# Designing a minibinder against an SRPBCC family protein

The target was an SRPBCC family protein from Bacillales.

Target sequence: MGEILLTGYVSKSRAIDVYDKISDFKNYSGYVDIVREVTVEEITSKHSISTWKVDFENGILCWKENDYFKHEELRIDFEKCEGDIEELTGFWSVSQEDEGVIVTFKAKYNLGISMLEDILDPIAGEILAHTISEILKGILEEIELSPPKIQTIALEEETI

Starting minibinder: DERIEILAEYLRLAAKHPEQLEYHIQVVEIVIDIAKNPGALSEKFMKRILRRLQFLFAYAILFYKEQGDEENVEIAKRLQRRIMKYAQ

Computed backbone of the complex, before any changes:
């Protein structure tokens, strides 16, 4: 099991405008070269199912997720339901800080093969954080990203 | 199957030492051997492993890109492409 925390700052912006850009998933493939495909099936105004194909350093991740839009909180909760990576859940959050905006991405993930988790989960966190950072830079060109915080649970009791 | 244990050992070395692609070469050779001679290993289990190995090679590629070492970026990409046929 691993956790990723990314934070960034967008100067001279309104939180609602940044949230609208982040939430506009259907247009990511036009902004971000590594997003090969994204399709969005709107279930309600607050719930969509998005399907993604994203390049990551010569590989391709394919998945489908539920997205829950909490507009009053400027937050998007997501959870993977199909595809690559056994577990992936988390949120996007946006908050106003004076004249700028703080963007937060937090996710928990698990690759789901127990013999490989202690080996691959740490490096998967690095790659996922890098991939999400590239996406953020593509949709928010002026974003200033802090170094990602990646935390893995070393399960020394688990059989290898 | 002893090959799985050997694979896990080289995976650990490759993950810890992205600067030494010799370990990635061993991973590729073992994976191809298993793919051609699966024995009792299920096709579903091997495809799951192969899809997870994309992270191993992506990590090496990212490492060499950050070093500006385009020669080793291309070597790592070629190694990954050799096993991608079996992940489909």
């Amino acid at each position: 099991m691993g956790e990723i925390l990314l934070t960034g700052y967008v100067s001279k912006s309104r939180a609602i405008d940044v949230y609208d850009k982040i939430s506009d998933f259907k247009n990511y493939s036009g902004y971000v070269d590594i997003v090969r495909e994204v399709t969005v099936e709107e279930i309600t105004s607050k719930h969509s199912i998005s399907t993604w194909k994203v390049d990551f350093e010569n590989g391709i991740l394919c998945w489908k997720e539920n997205d829950y839009f909490k507009h009053e909180e400027l937050r998007i909760d997501f959870e993977k339901c199909e595809g690559d990576i056994e577990e992936l859940t988390g949120f996007w959050s946006v908050s106003q800080e004076d004249e700028g905006v703080i963007v937060t991405f937090k996710a928990k993930y698990n690759l789901g093969i127990s013999m490989l988790e202690d080996i691959l989960d740490p490096i998967a966190g690095e790659i996922l954080a890098h991939t999400i950072s590239e996406i953020l830079k593509g949709i928010l060109e002026e974003i200033e990203l802090s170094p990602p915080k990646i935390q893995t649970i070393a399960l020394e009791e688990e059989t290898i | 199957d002893e090959r799985i244990e050997i694979l896990a050992e080289y995976l650990r070395l490759a993950a810890k030492h992205p600067e030494q692609l010799e370990y990635h070469i061993q991973v590729v050779e073992i994976v191809i051997d298993i793919a051609k001679n699966p024995g009792a290993l299920s096709e579903k289990f091997m495809k799951r492993i192969l899809r997870r190995l994309q992270f191993l090679f992506a990590y090496a590629i990212l490492f060499y890109k950050e070093q500006g070492d385009e020669e080793n970026v291309e070597i790592a990409k070629r190694l990954q492409r050799r096993i991608m046929k079996y992940a489909q």

All structures were predicted, and binding outcomes were computed from their interfaces rather than measured.

## Step 1: L56V and Q80K

The L56V/Q80K variant was predicted to bind far worse than the starting design, which was retained. On helix 3, the shorter Val56 only grazed target Ile123, against which leucine had packed. On helix 4, Lys80 traded glutamine's hydrogen bond with target Asn58 for bonds to the backbone of target Phe56 and Glu57. These changes did not clearly explain so large a loss.

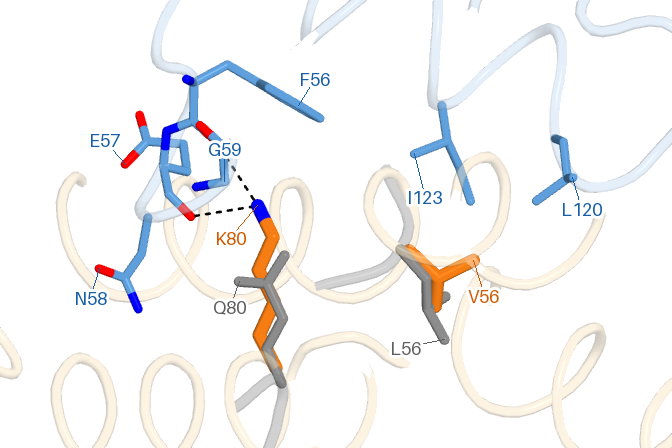
L56V and Q80K near target Phe56, Glu57, Asn58 and Ile123, with old side chains gray, new ones orange and target residues blue. Dashes in these pictures mark polar contacts in a single prediction; the discussion ignores those that don't recur across predictions.

## Step 2: I49E and I61V

For the I49E/I61V variant, predicted affinity fell sharply, and both helix 3 mutations were discarded. Position 49 moved from target Leu116 to Ile113, while Val61 kept target Glu57 but lost Asn58. Placing a carboxylate against a hydrophobic side chain probably cost more than it returned, although I49E was not tested alone.

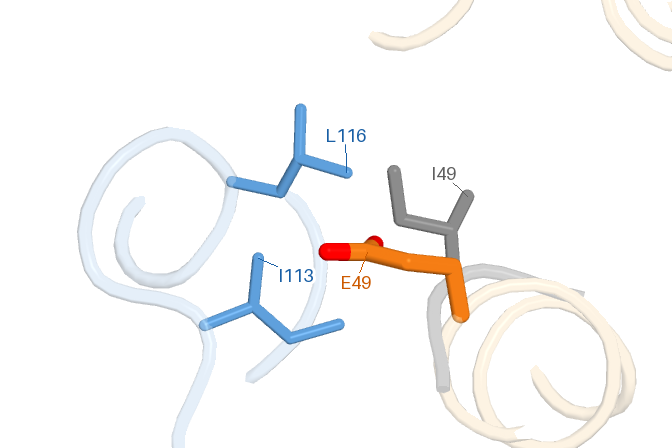
I49E with target Ile113 and Leu116.

## Step 3: I49L and F55W

Next, I49L and F55W were examined. Predicted binding was diminished, so the starting design stood. Leu49 packed against target Ile113 instead of Leu116. Trp55 met the same target residues as phenylalanine, including Phe56, Leu61, Leu111 and Ile127, but binder Ala58 lost touch with Ile127. The larger ring may have crowded this hydrophobic pocket.

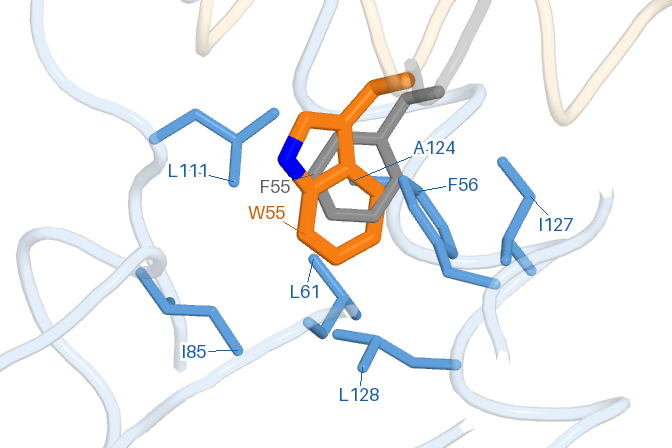
F55W among target Phe56, Leu61, Ile85, Leu111, Ala124, Ile127 and Leu128.

## Step 4: I4T, A8K and Y59R

With I4T, A8K and Y59R, the binder was expected to bind more avidly, and it became the best design so far. On helix 1, Thr4 gave up isoleucine's contact with target Met115. Lys8, however, reached farther than alanine, hydrogen bonding to the Met115 backbone and packing against target Leu116. On helix 3, Arg59 kept tyrosine's contacts with target Ile123 and Ile127. Both new basic residues may have suited the acidic target surface nearby, but none of the three mutations could be credited individually.

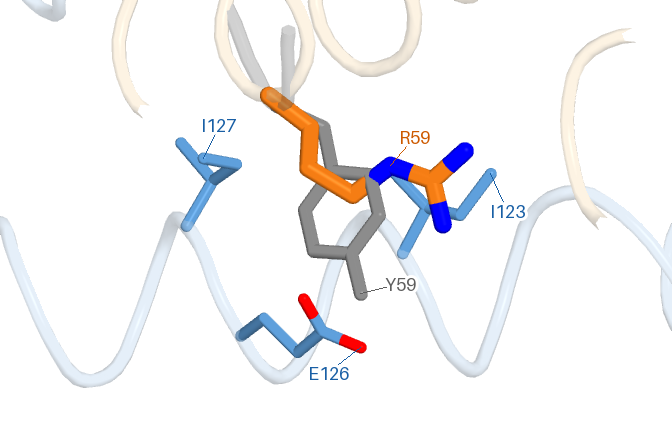
Y59R with target Ile123, Glu126 and Ile127.

## Step 5: Q54N and L62A

The binder bearing Q54N and L62A fell far short of the best design so far in predicted binding and was set aside. Both mutations shortened helix 3 side chains. Asn54 still touched target Phe56 but lost the hydrogen bond to the backbone of target Ile60, and Ala62 no longer reached target His130. Poorer filling of the interface was a plausible cause.

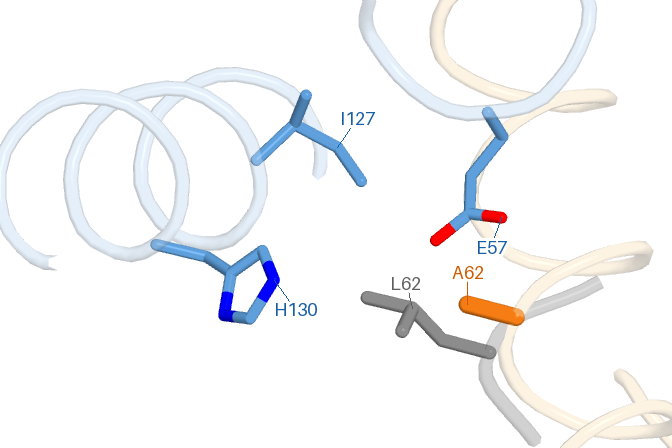
L62A with target Glu57, Ile127 and His130.

## Step 6: K8E, R59I and Q80E

The K8E/R59I/Q80E variant was predicted to bind much worse and was dropped. Glu8 lost lysine's backbone hydrogen bond and brought a negative charge close to target Asp118. Ile59 preserved packing against target Ile123 and Ile127, and Glu80 still hydrogen bonded to target Asn58. Removing two positive charges while adding two negative ones probably suited this acidic surface poorly.

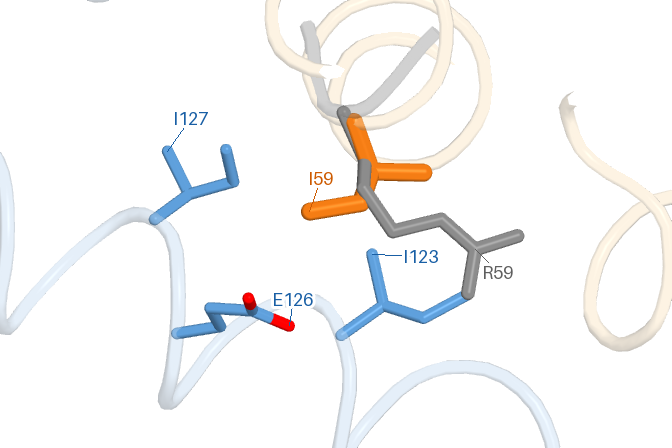
R59I with target Ile123, Glu126 and Ile127.

## Step 7: L11W and A58G

For the L11W/A58G variant, computed affinity dropped steeply, and neither mutation was kept. Binder Leu11 had rested against target Leu116 and Ile119, and binder Ala58 against target Phe56, Glu57 and Ile127. The variant could not be placed reliably on the target, so its contacts were unknown. Tryptophan may have been too bulky, or glycine may have destabilized helix 3.

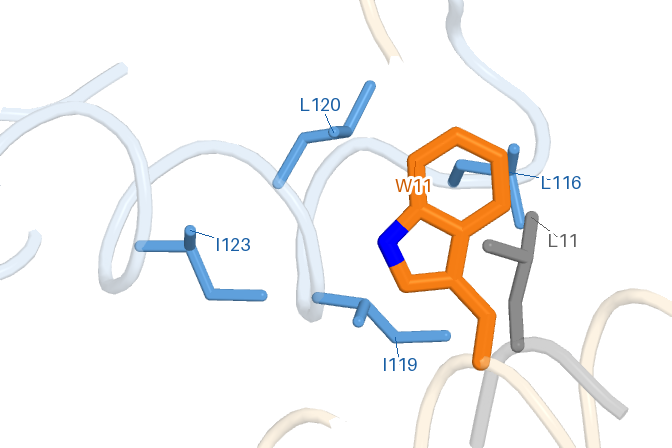
L11W with target Leu116, Ile119, Leu120 and Ile123.

## Step 8: F55Y, R59Q and I61T

This step examined F55Y, R59Q and I61T. They weakened predicted binding and were not carried forward. Tyr55 lost contact with target Leu61, Gln59 lost target Ile127, and Thr61 stayed against target Glu57. A hydroxyl is costly to bury without a hydrogen-bonding partner, which may have counted against tyrosine in the pocket.

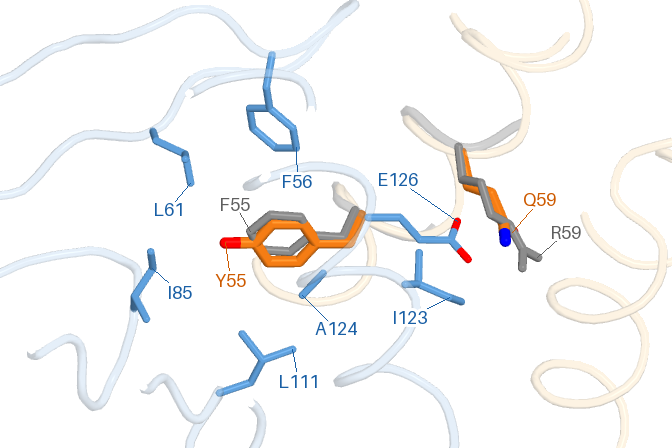
F55Y and R59Q near target Phe56, Leu61, Leu111, Ile123 and Glu126.

## Step 9: R52A and Q80M

With R52A and Q80M, the binder was expected to hold the target more tightly, and it became the best design so far. On helix 3, Arg52 had packed against target Leu111 and Ile113 and hydrogen bonded to the Leu111 backbone, whereas alanine made only glancing contact. Met80 exchanged a hydrogen bond to target Asn58 for packing across Asn58 and Gly59. The gain might have come from that packing, from removing a charge beside hydrophobic residues, or from both.

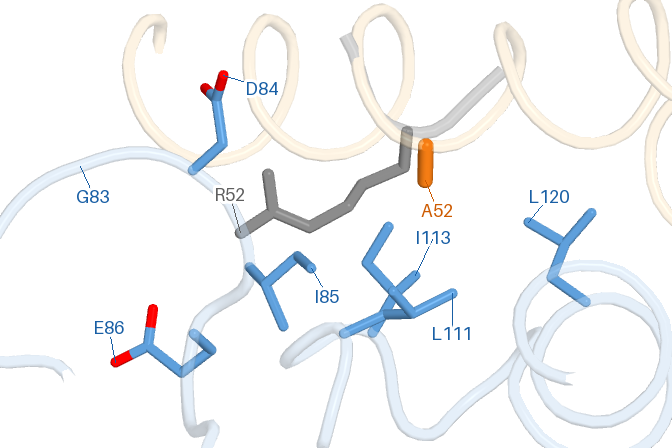
R52A with target Glu86, Leu111, Ile113 and Leu120.

## Step 10: R48K

The binder bearing R48K performed like the best design so far in the predictions and did not replace it. On helix 3, lysine kept arginine's salt bridge with target Glu86 and its packing against Ile113, but lost the hydrogen bond to the backbone of target Gly112. That bond therefore appeared dispensable.

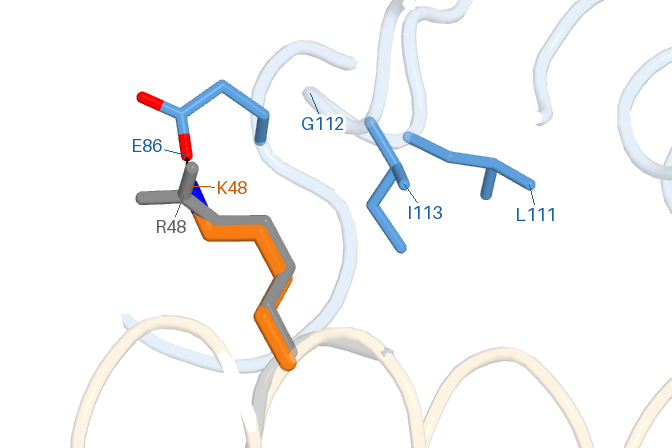
R48K with target Glu86, Gly112 and Ile113.

## Step 11: F45M

The F45M variant was predicted to bind better and became the best design so far. Methionine, like phenylalanine, packed from helix 3 against target Ile113. Elsewhere, binder Arg51 gained packing against target Asp84, while binder Lys8 lost its backbone hydrogen bond and binder Phe55 lost target Leu111. The contacts offered no clear explanation, though a flexible side chain may have fitted the target loop more easily than a rigid ring.

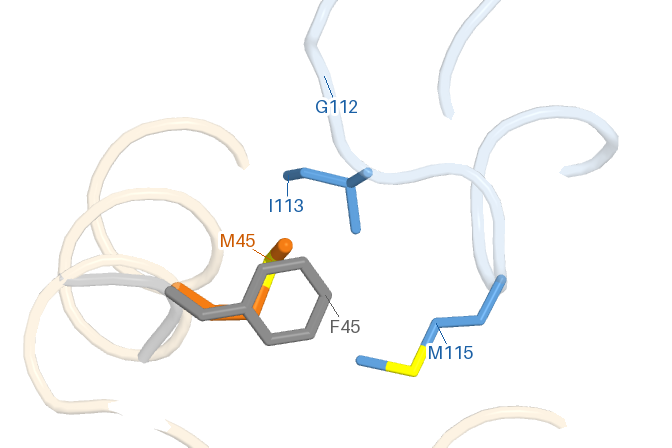
F45M with target Gly112, Ile113 and Met115.

## Step 12: Q54S, R59D and M80N

For the Q54S/R59D/M80N variant, predicted affinity fell, and the mutations were discarded. Ser54 lost the hydrogen bond to target Ile60, although its backbone bonded to target Asn58. Asn80 also bonded to Asn58 but gave up methionine's packing. Asp59 lost target Ile127 and sat close to target Glu126, where repulsion between like charges probably contributed.

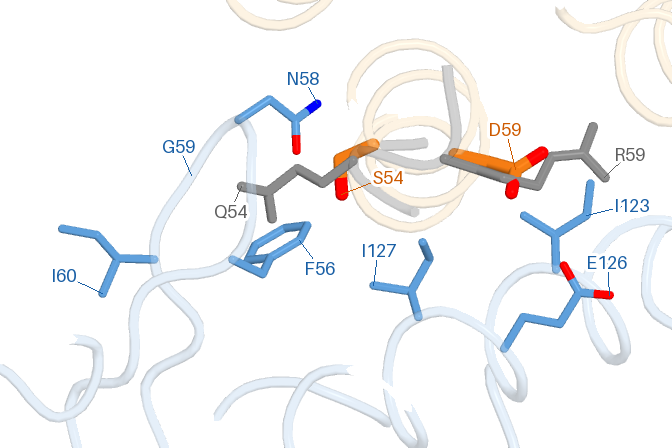
Q54S and R59D near target Phe56, Asn58, Ile60, Ile123, Glu126 and Ile127.

## Step 13: K65Y

Here K65Y was examined. Predicted binding was essentially unaffected, and lysine was retained. Tyrosine removed the salt bridge from helix 3 to target Glu57 and found no lasting contact of its own. The bridge seemed to contribute little, as is common for ion pairs exposed to water.

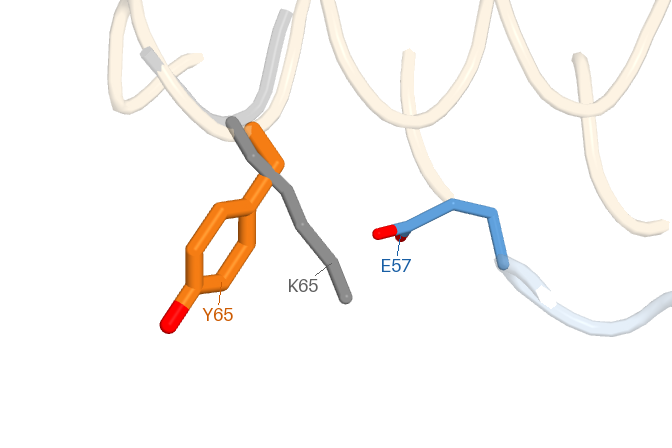
K65Y with target Glu57.

## Step 14: K8M and R59F

With K8M and R59F, the binder was expected to bind less avidly, so neither was adopted. Met8 packed against target Leu116 as lysine had. Phe59 kept target Ile123 and Ile127 but lost Glu126. Since the hydrophobic contacts survived, the loss suggested that positive charge was useful at one or both positions.

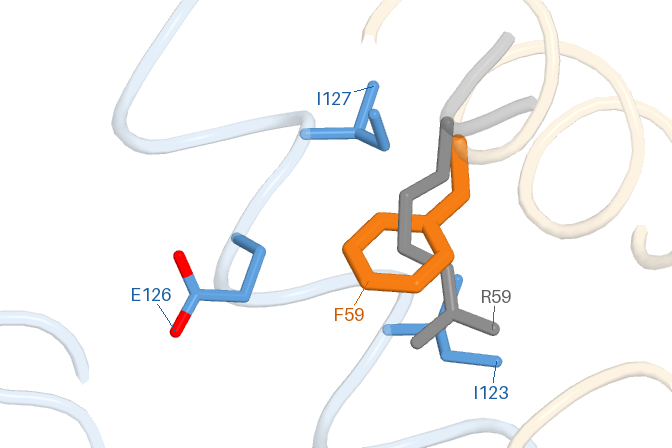
R59F with target Ile123, Glu126 and Ile127.

## Step 15: K65L

The binder bearing K65L roughly matched the best design so far in predicted binding and was not adopted. Leucine only brushed target Glu57. As with tyrosine, losing the salt bridge had no evident cost.

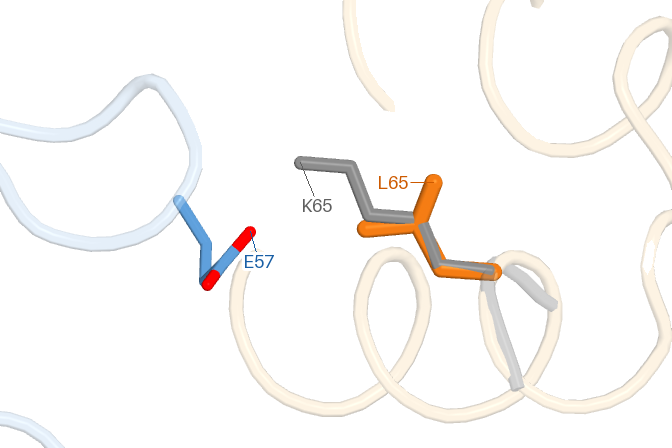
K65L with target Glu57.

## Step 16: A15K, I30V and I34L

The A15K/I30V/I34L variant was predicted to bind about the same, and the mutations were left out. On helix 1, Lys15 packed against target Ile119 and Ile123, which alanine had scarcely reached. Positions 30 and 34, on helix 2, had no consistent target contact before or after. The extra packing brought no net benefit in this combination.

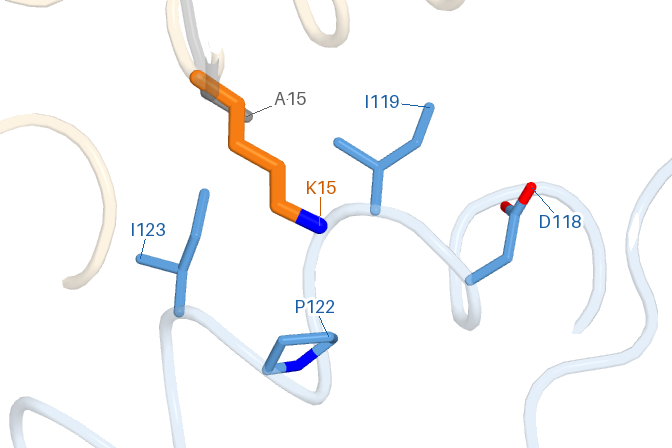
A15K with target Asp118, Ile119, Pro122 and Ile123.

## Step 17: Q54T, L62A and M80W

For the Q54T/L62A/M80W variant, computed affinity declined, leaving the best design so far unchanged. Thr54 lost glutamine's contacts with target Phe56 and Ile60, and Ala62 again lost target His130. Despite its size, Trp80 touched target Asn58 but not Gly59. As in step 5, shortening positions 54 and 62 may have left the interface underfilled.

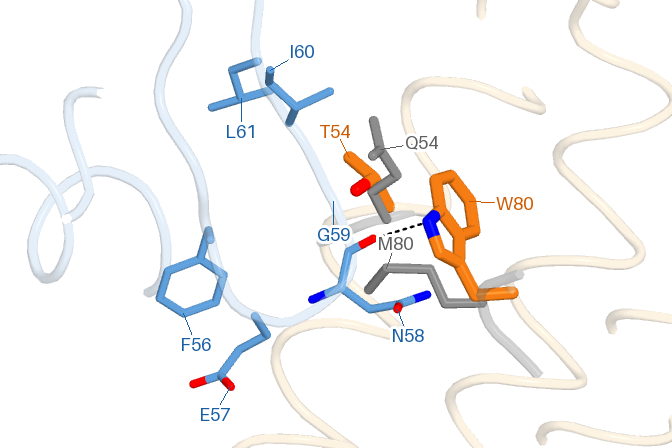
Q54T and M80W near target Phe56, Asn58, Gly59 and Ile60.

## Step 18: Q54F

Here Q54F was examined. Predicted binding was about unchanged, and glutamine was retained. Binder Phe54 could not hydrogen bond to the backbone of target Ile60, but it packed against target Phe56, Gly59 and Leu61. Broader packing may have compensated for the lost bond, an option the shorter replacements had lacked.

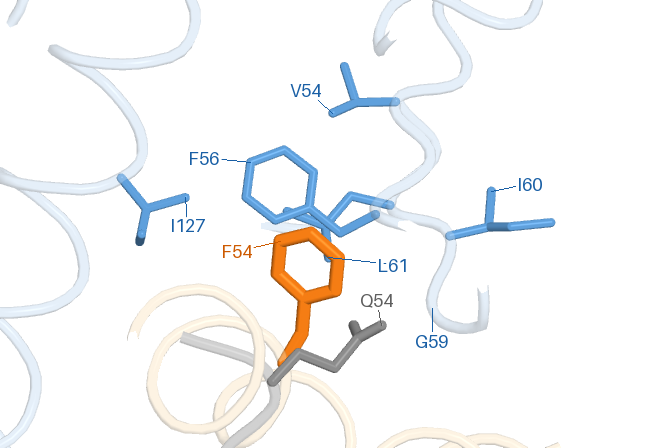
Q54F with target Phe56, Gly59, Ile60 and Leu61.

## The final design and what the predictions favored

The best design overall came from step 11 and carried I4T, A8K, F45M, R52A, Y59R and Q80M. It was predicted to bind far better than the starting design, with a confidently modelled interface.

Final sequence: DERTEILKEYLRLAAKHPEQLEYHIQVVEIVIDIAKNPGALSEKMMKRILRALQFLFARAILFYKEQGDEENVEIAKRLMRRIMKYAQ

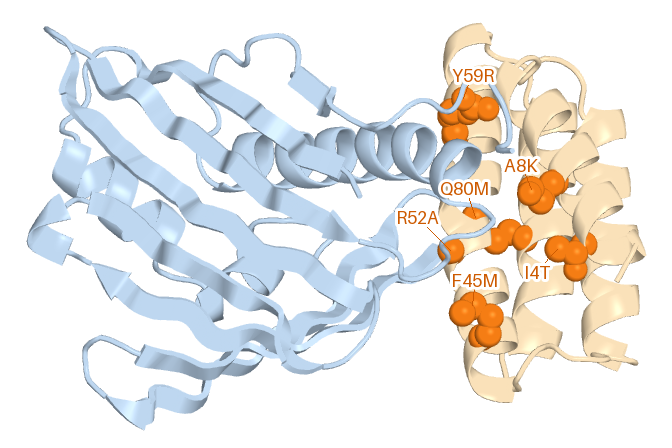
The final complex, with the target pale blue, the binder pale orange and side chains that differ from the start as orange spheres.

The predictions favored a hydrophobic center carried by helix 3. Binder Phe55 sat among target Phe56, Leu61, Ile85, Ala124, Ile127 and Leu128, flanked by binder Ala58 and Leu62. Binder Leu11, Met45 and Ile49 covered the target's hydrophobic stretch from Ile113 to Ile119. Methionine at 45 was the only improvement isolated by a single mutation, while alanine at 52 and methionine at 80 were favored as a pair.

Around this center, the favored design carried positive charge. Binder Arg12, Arg48 and Arg51 paired with target Asp118, Glu86 and Asp84, respectively, and lysine served equally well at 48. Binder Lys8 and Arg59 combined charge with packing. Position 54 accepted either a hydrogen-bonding glutamine or a well-packed phenylalanine, and position 65 tolerated loss of its charge.

The predictions argued against acidic residues at binder positions 8, 49 and 59, larger or more polar rings at 55, short side chains at 54 and 62, and tryptophan at 11 together with glycine at 58. Each of these warnings came from combined mutations, so the individual costs remained uncertain.